The target was an acetyltransferase (ribosomal protein N-acetylase), possibly a single domain of it: MIRTKRLIIKPLTGDELKKHIASPEELANGMGLIPSQTLADENTKEAIINDLLPNLEDSNKDPLFYTMWMIIEKNKRAIVGGICFHGEPDKNGEIEIGYGTDYEYRNKGIMTEAIAGLIQWLKNDNRVKKIRAETEADNISSVRVLEKNHFNVFQSKDDSVILKLELK

The starting binder was a nanobody, numbered sequentially along its chain: QVKLEESGGGLVQAGGSLRLSCAASGSLFFIIRTGWFRQAPGKEREFVADIKLGRGPTYYADSVKGRFTIYRDNYKNTVYLQMNSLKPEDTAVYYCNAKRFFRPREYWGQGTQVTVSS

All structures and binding outcomes described here were computed, and none was measured.

Variant 1 carried p.Phe30Tyr + p.Arg103Glu. In the parent, initially the starting nanobody, Phe30 of CDR1 lay against target Cys84, Phe85, His86, Glu96 and Ile97, while Arg103 of CDR3 formed a salt bridge with target Glu136. Predicted binding was reduced, and the complex could not be modelled reliably. A glutamate facing Glu136 would plausibly be repelled, although the tyrosine may also have contributed.

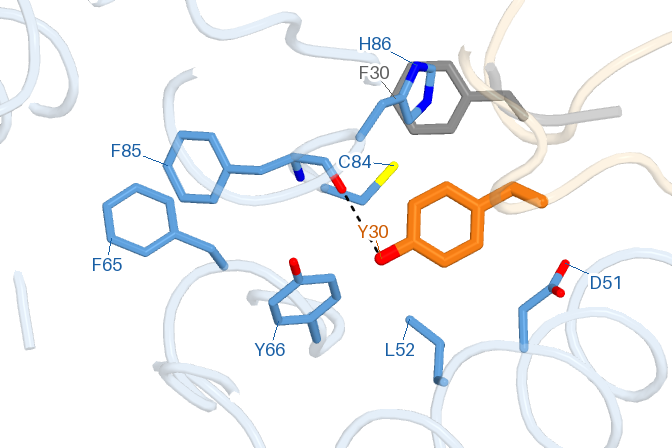
The p.Phe30Tyr edit is shown near target Cys84, Phe85 and His86, with the old side chain gray, the new one orange and target residues blue. These views use one predicted model apiece and draw its polar contacts as dashes; some don't hold up in repeat predictions, and the text doesn't count them.

Variant 2 introduced p.Phe102Leu in CDR3. The phenylalanine rested on target Leu39 and the strand residues Gly82, Ile83, Cys84, Gly98, Tyr99 and Gly100. This edit reduced predicted binding and left the pose uncertain. Glycines expose flat stretches of backbone, which an aromatic ring probably covered better than a smaller, branched side chain.

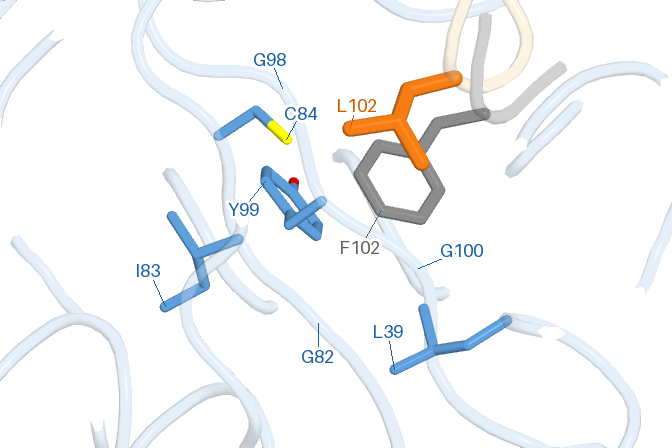
The p.Phe102Leu edit is shown with target Leu39, Cys84 and Gly98 to Gly100.

Variant 3 combined p.Gly54Met + p.Phe102Ala, replacing a CDR2 glycine that only grazed target Asn50 and the ring on the glycine-rich strands. Predicted binding was again reduced, with no dependable pose. Alanine would leave most of the ring's space empty, a likely cause, though the methionine was not tested separately.

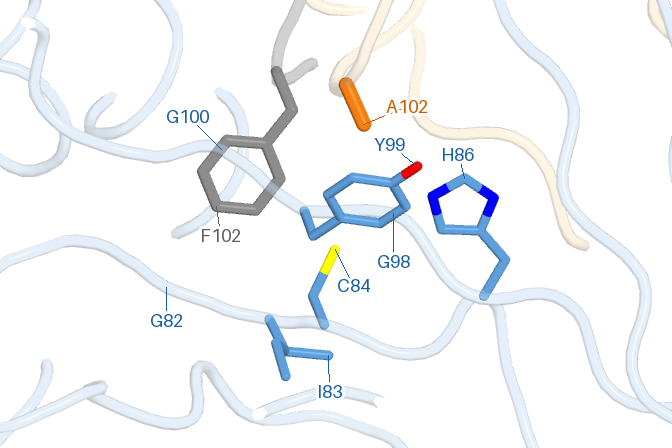
The p.Phe102Ala edit is shown with target Gly82, Cys84, Gly98 and Tyr99.

Variant 4 carried p.Leu28Tyr + p.Phe30Thr + p.Gly54Thr + p.Arg55Asn. Binder Leu28 had no lasting contact, Phe30 covered the target surface around Cys84 and His86, Gly54 brushed target Asn50, and Arg55 leaned on target Pro54. The combination showed reduced predicted binding and no trustworthy placement. Loss of nonpolar bulk at position 30 was one possible explanation among several.

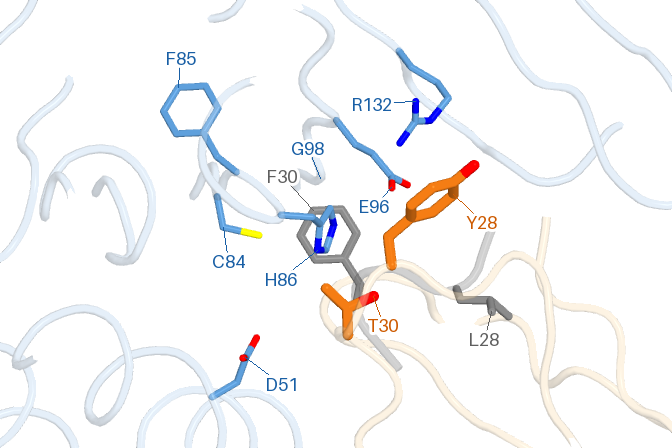
The p.Phe30Thr and p.Leu28Tyr edits are shown with target Cys84, His86, Glu96 and Arg132.

Variant 5 paired p.Phe30Leu + p.Pro104Thr. Phe30 packed around target Cys84 and donated or accepted a backbone hydrogen bond at His86, whereas Pro104 in CDR3 made no persistent contact. Predicted binding was greatly improved, and this variant became the parent. The pose shifted: Leu30 met target Ala47, Asp51, Leu52 and His86, with a backbone hydrogen bond to Asp51, and binder Phe29 left target Glu96 for Asp51, Leu52 and Tyr66. The backbone of Thr104 bonded to target Glu136. Leucine may have fitted better against the helix, and removing proline freed a backbone amide, but the two effects could not be separated.

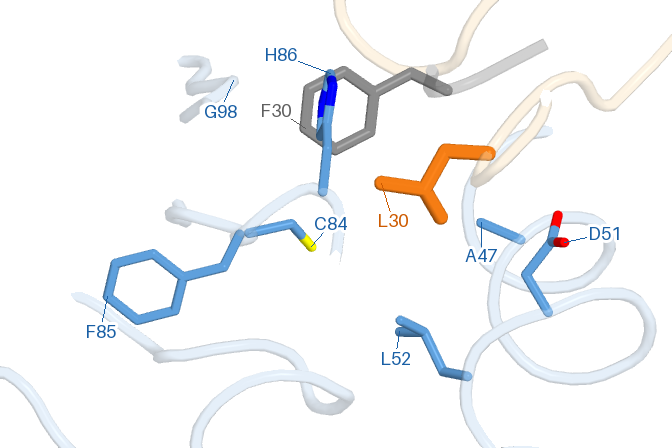
The p.Phe30Leu edit is shown with target Ala47, Asp51, Leu52 and His86.

Variant 6 carried p.Ser27Gln + p.Phe102Gly + p.Thr104Glu + p.Tyr107Phe. Binder Ser27 and Tyr107 made only glancing contact with target Glu96 and Glu134, respectively; Phe102 covered the strands and Thr104 bonded to target Glu136. Predicted binding was sharply reduced, and no reliable pose emerged. Deleting the ring and adding an acid beside Glu136 were both plausible causes.

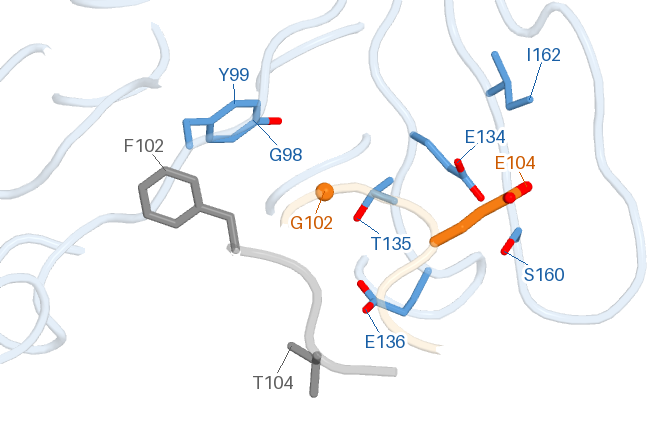
The p.Phe102Gly and p.Thr104Glu edits are laid onto the parent's pose, with target Gly98, Tyr99, Glu134 and Glu136.

Variant 7 introduced p.Leu30Lys, at the residue nestled among target Ala47, Asp51, Leu52 and His86. The result was a large reduction in predicted binding. Lys30 formed a salt bridge with Asp51 but gave up the leucine's packing. The pose moved, binder Phe29 lost target Asp51, Leu52 and Tyr66, and binder Lys3 approached the like charge of target Lys157. One ion pair apparently could not replace the nonpolar fit.

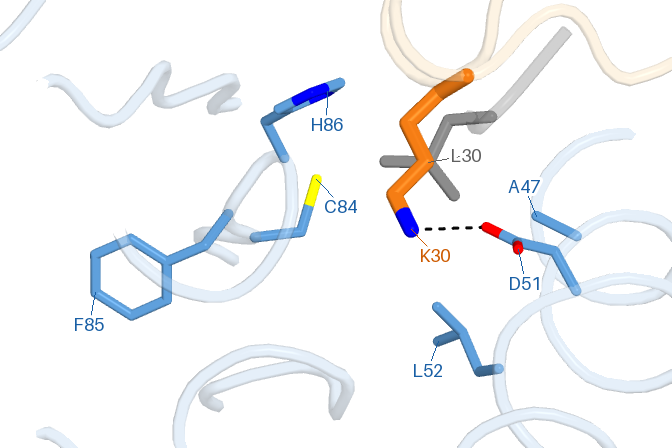
The p.Leu30Lys edit is shown with target Ala47, Asp51, Leu52 and His86.

Variant 8 carried p.Phe101Leu in CDR3, where the ring spanned target Asn43, Thr44 and Ala47 on the helix and Cys84 on a strand. Predicted binding was reduced. Leu101 reached only Asn43 and Thr44, and nearby contacts rearranged, with binder Ile31 losing its backbone hydrogen bond to target Asn50. In this parent, the shorter side chain probably filled the space between helix and strand less well.

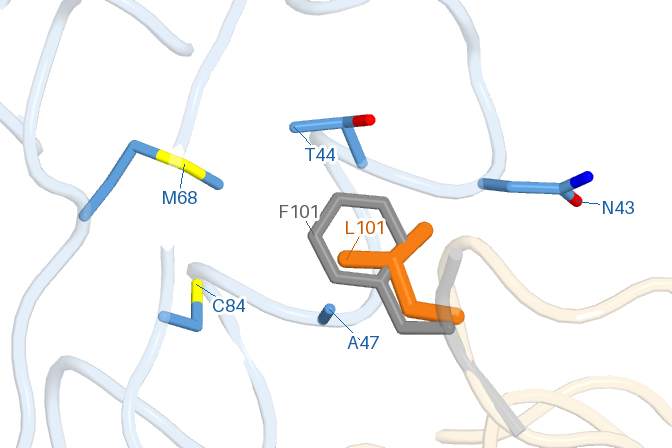
The p.Phe101Leu edit is shown with target Asn43, Thr44, Ala47 and Cys84.

Variant 9 introduced p.Tyr107Lys at a CDR3 position that scarcely met target Glu134. The lysine reduced predicted binding. Both Lys107 and binder Arg100 gained salt bridges with Glu134, but binder Gly54 and Arg55 lost their backbone bonds to target Glu46, and Arg55 its salt bridge with target Glu42. The gain on one side of the interface may have come at the expense of the other.

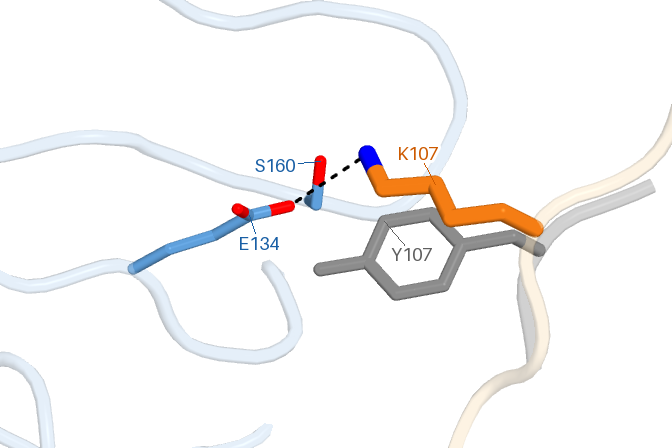
The p.Tyr107Lys edit is shown with target Glu134 and Ser160.

Variant 10 combined p.Gly54Phe + p.Phe101Asp. The backbone of Gly54 bonded to target Glu46, and Phe101 lay between the target helix and Cys84. Predicted binding was strongly reduced, without a credible pose. Aspartate would put a charge in a packing site on an acidic target surface, and a ring at position 54 might crowd the helix; either could have been responsible.

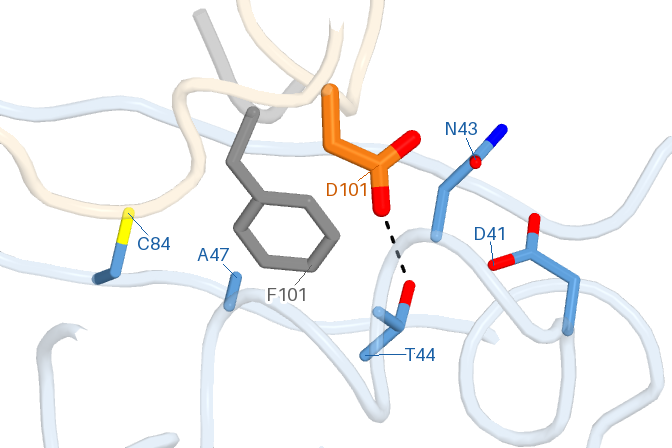
The p.Phe101Asp edit is shown with target Asp41, Asn43, Thr44, Ala47 and Cys84.

Variant 11 carried p.Phe102Trp, enlarging the ring that sat on target Leu39 and the glycine-rich strands. Predicted binding proved to be reduced. Trp102 kept all the phenylalanine's partners and added target Met68, so the contacts did not explain the loss. The site may have been too tight for an indole.

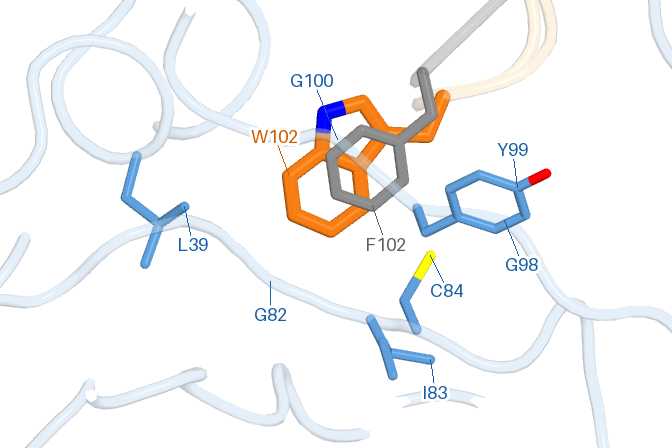
The p.Phe102Trp edit is shown with target Leu39, Gly82, Cys84 and Gly98 to Gly100.

Variant 12 paired p.Ile31Lys + p.Arg103Lys. The backbone of Ile31 in CDR1 bonded to target Asn50, and Arg103 formed salt bridges with both Glu134 and Glu136 of the target. Predicted binding was markedly reduced, and the binder's position became uncertain. Lysine retains the charge but lacks the broad guanidinium group suited to spanning two carboxylates. The edit at position 31 could equally have mattered.

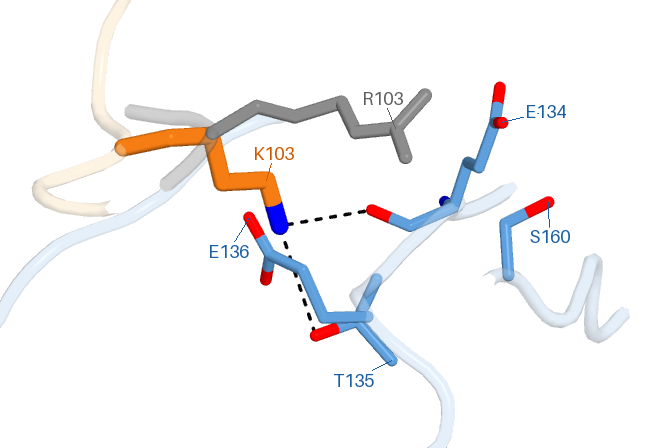
The p.Arg103Lys edit is shown with target Glu134, Thr135, Glu136 and Ser160.

Variant 13 carried p.Ile32Val + p.Phe101Tyr. Ile32 in CDR1 touched target Asn43, Glu46 and Ala47, and Phe101 touched Asn43, Thr44, Ala47 and Cys84. Together the edits improved predicted binding, and both were carried forward. Val32 kept the same partners, while Tyr101 added packing against target Met68 and a hydrogen bond to Thr44. That polar contact offered a plausible explanation, although the valine's share was unknown.

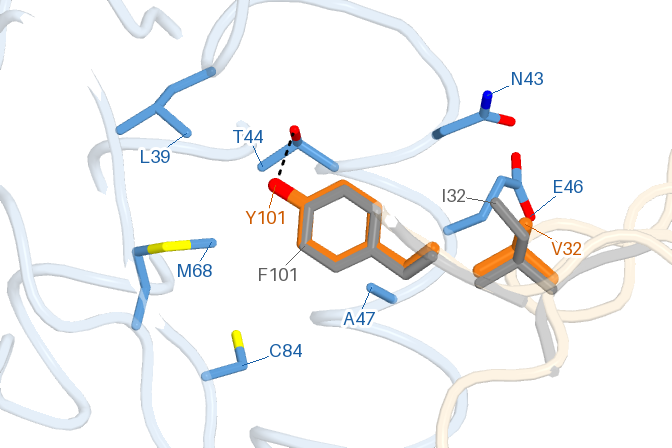
The p.Phe101Tyr and p.Ile32Val edits are shown with target Asn43, Thr44, Glu46, Ala47 and Met68.

Variant 14 introduced p.Phe29Leu in CDR1, where the ring contacted target Asp51, Leu52, Tyr66 and His86. Predicted binding was essentially unchanged, and the parent was retained. Leu29 lost only Leu52, suggesting that this site did not require an aromatic ring.

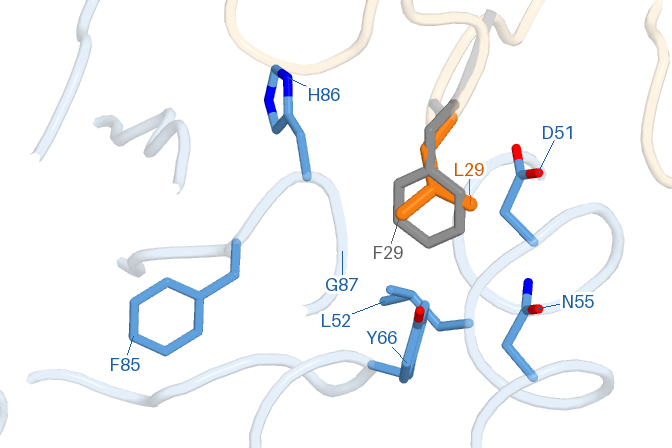
The p.Phe29Leu edit is shown with target Asp51, Leu52, Tyr66 and His86.

Variant 15 carried p.Arg55Thr in CDR2. The arginine formed salt bridges with target Glu42 and Glu46, packed against Glu46 and Ile49, and bonded to Glu46 through its backbone. With threonine, predicted binding was improved, making this the new parent. Thr55 preserved the backbone bond, added a side-chain hydrogen bond to Glu46 and packed against target Lys45 and Glu46. A short hydroxyl-bearing residue may have served better than a flexible arginine, since exposed salt bridges often contribute little.

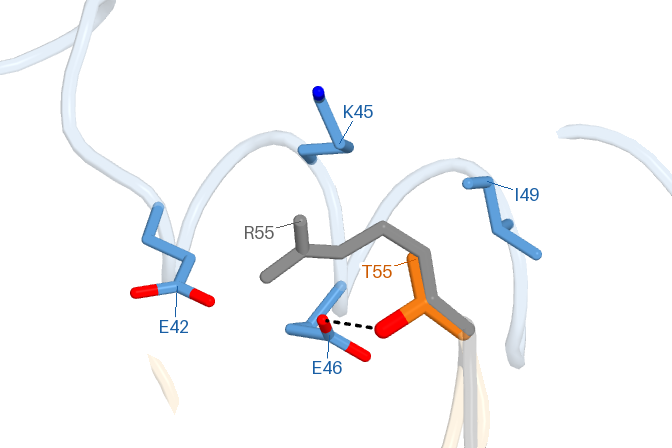
The p.Arg55Thr edit is shown with target Glu42, Lys45, Glu46 and Ile49.

Variant 16 combined p.Phe29Leu + p.Thr34Ser + p.Arg100Lys + p.Tyr101Leu. Phe29 lay against target Asp51, Leu52, Tyr66 and His86, Thr34 had no stable contact, and Arg100 rested on His86. Tyr101 reached from the target helix to Met68 and Cys84 and bonded to Thr44. Predicted binding was improved, and all four edits entered the parent. Leu29 gained a backbone hydrogen bond to His86, Lys100 stayed on His86, and Ser34 remained out of contact. Leu101 touched only Asn43, Thr44 and Ala47. Elsewhere, binder Ser27 bonded to target Glu96 and binder Leu53 packed on target Asn50. Because leucine alone had been neutral at position 29 and unfavorable at 101 in earlier parents, the gain probably depended on context, and no single edit could be credited.

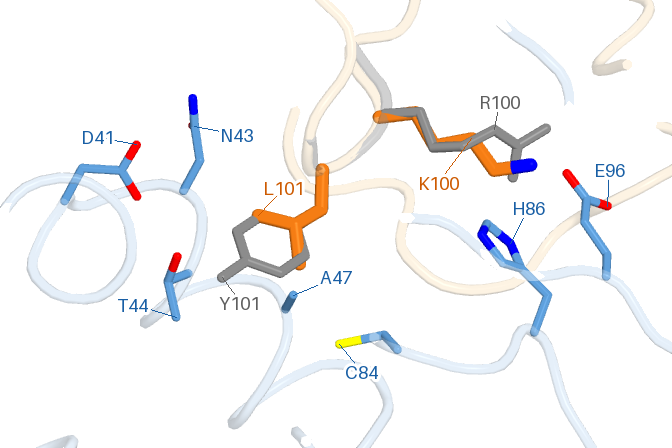
The p.Tyr101Leu and p.Arg100Lys edits are shown with target Asn43, Thr44, Ala47, His86 and Glu96.

Variant 17 carried p.Leu29Arg + p.Thr55Val + p.Phe102His + p.Tyr107Leu. Leu29 contacted target Asp51, Tyr66 and His86, Thr55 and Tyr107 hydrogen-bonded to target Glu46 and Glu134, respectively, and Phe102 covered Leu39 and the strands. A large reduction in predicted binding followed. Arg29 gained a salt bridge with Asp51 but lost the backbone bond to His86, Val55 lacked the hydroxyl bond, and Leu107 disengaged. His102 bonded to the backbone of target Tyr99 but no longer reached Leu39 or Gly100. These losses probably outweighed the new polar contacts, though their individual costs were unresolved.

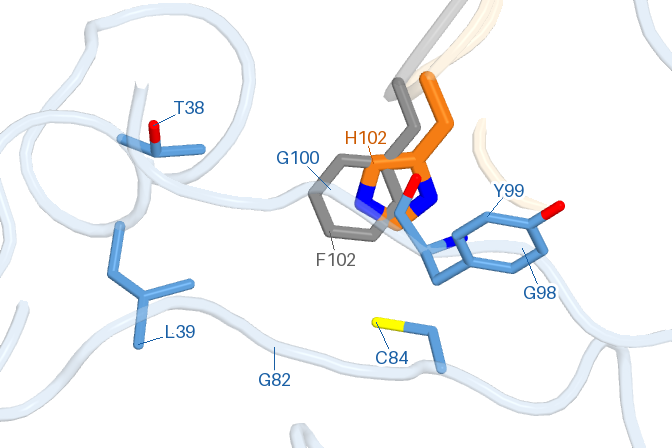
The p.Phe102His edit is shown with target Leu39, Cys84 and Gly98 to Gly100.

The best design overall was variant 16, with a confidently modelled interface and greatly improved predicted binding relative to the start. It carried p.Phe29Leu + p.Phe30Leu + p.Ile32Val + p.Thr34Ser + p.Arg55Thr + p.Arg100Lys + p.Phe101Leu + p.Pro104Thr.

Its sequence was: QVKLEESGGGLVQAGGSLRLSCAASGSLLLIVRSGWFRQAPGKEREFVADIKLGTGPTYYADSVKGRFTIYRDNYKNTVYLQMNSLKPEDTAVYYCNAKKLFRTREYWGQGTQVTVSS

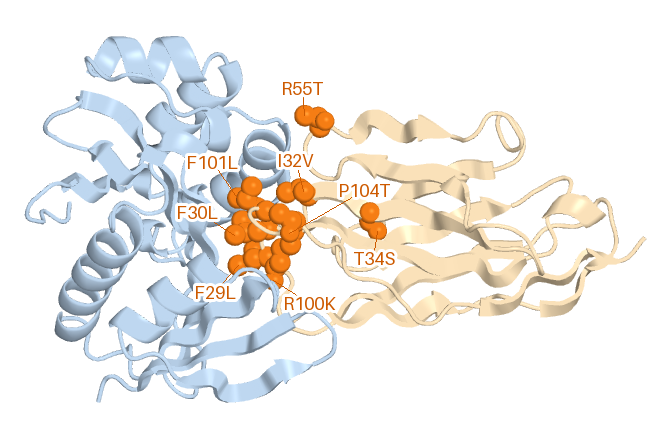
The final complex is shown with the target pale blue, the binder pale orange and side chains differing from the start as orange spheres.

The predictions favored phenylalanine at binder position 102, over target Leu39 and the glycine-rich strands; every variant replacing it fared worse, including the isolated leucine and tryptophan edits. Along the target helix and neighboring His86, they favored nonpolar side chains: leucine at 30, leucine or phenylalanine at 29, and valine or isoleucine at 32. Position 101 accommodated an aromatic residue or, depending on the accompanying edits, leucine. Target Glu46 was best met by Thr55 and the backbone of Gly54. At the acidic patch of target Glu134, Glu136 and Asp159, the favored design retained Arg103, Arg105 and Tyr107, with Thr104 adding hydrogen bonds, although most of these were not tested alone. The predictions argued against lysine at 30 or 107, even when it made a salt bridge, and, less conclusively, against acidic residues at 101, 103 and 104 or added bulk at 54.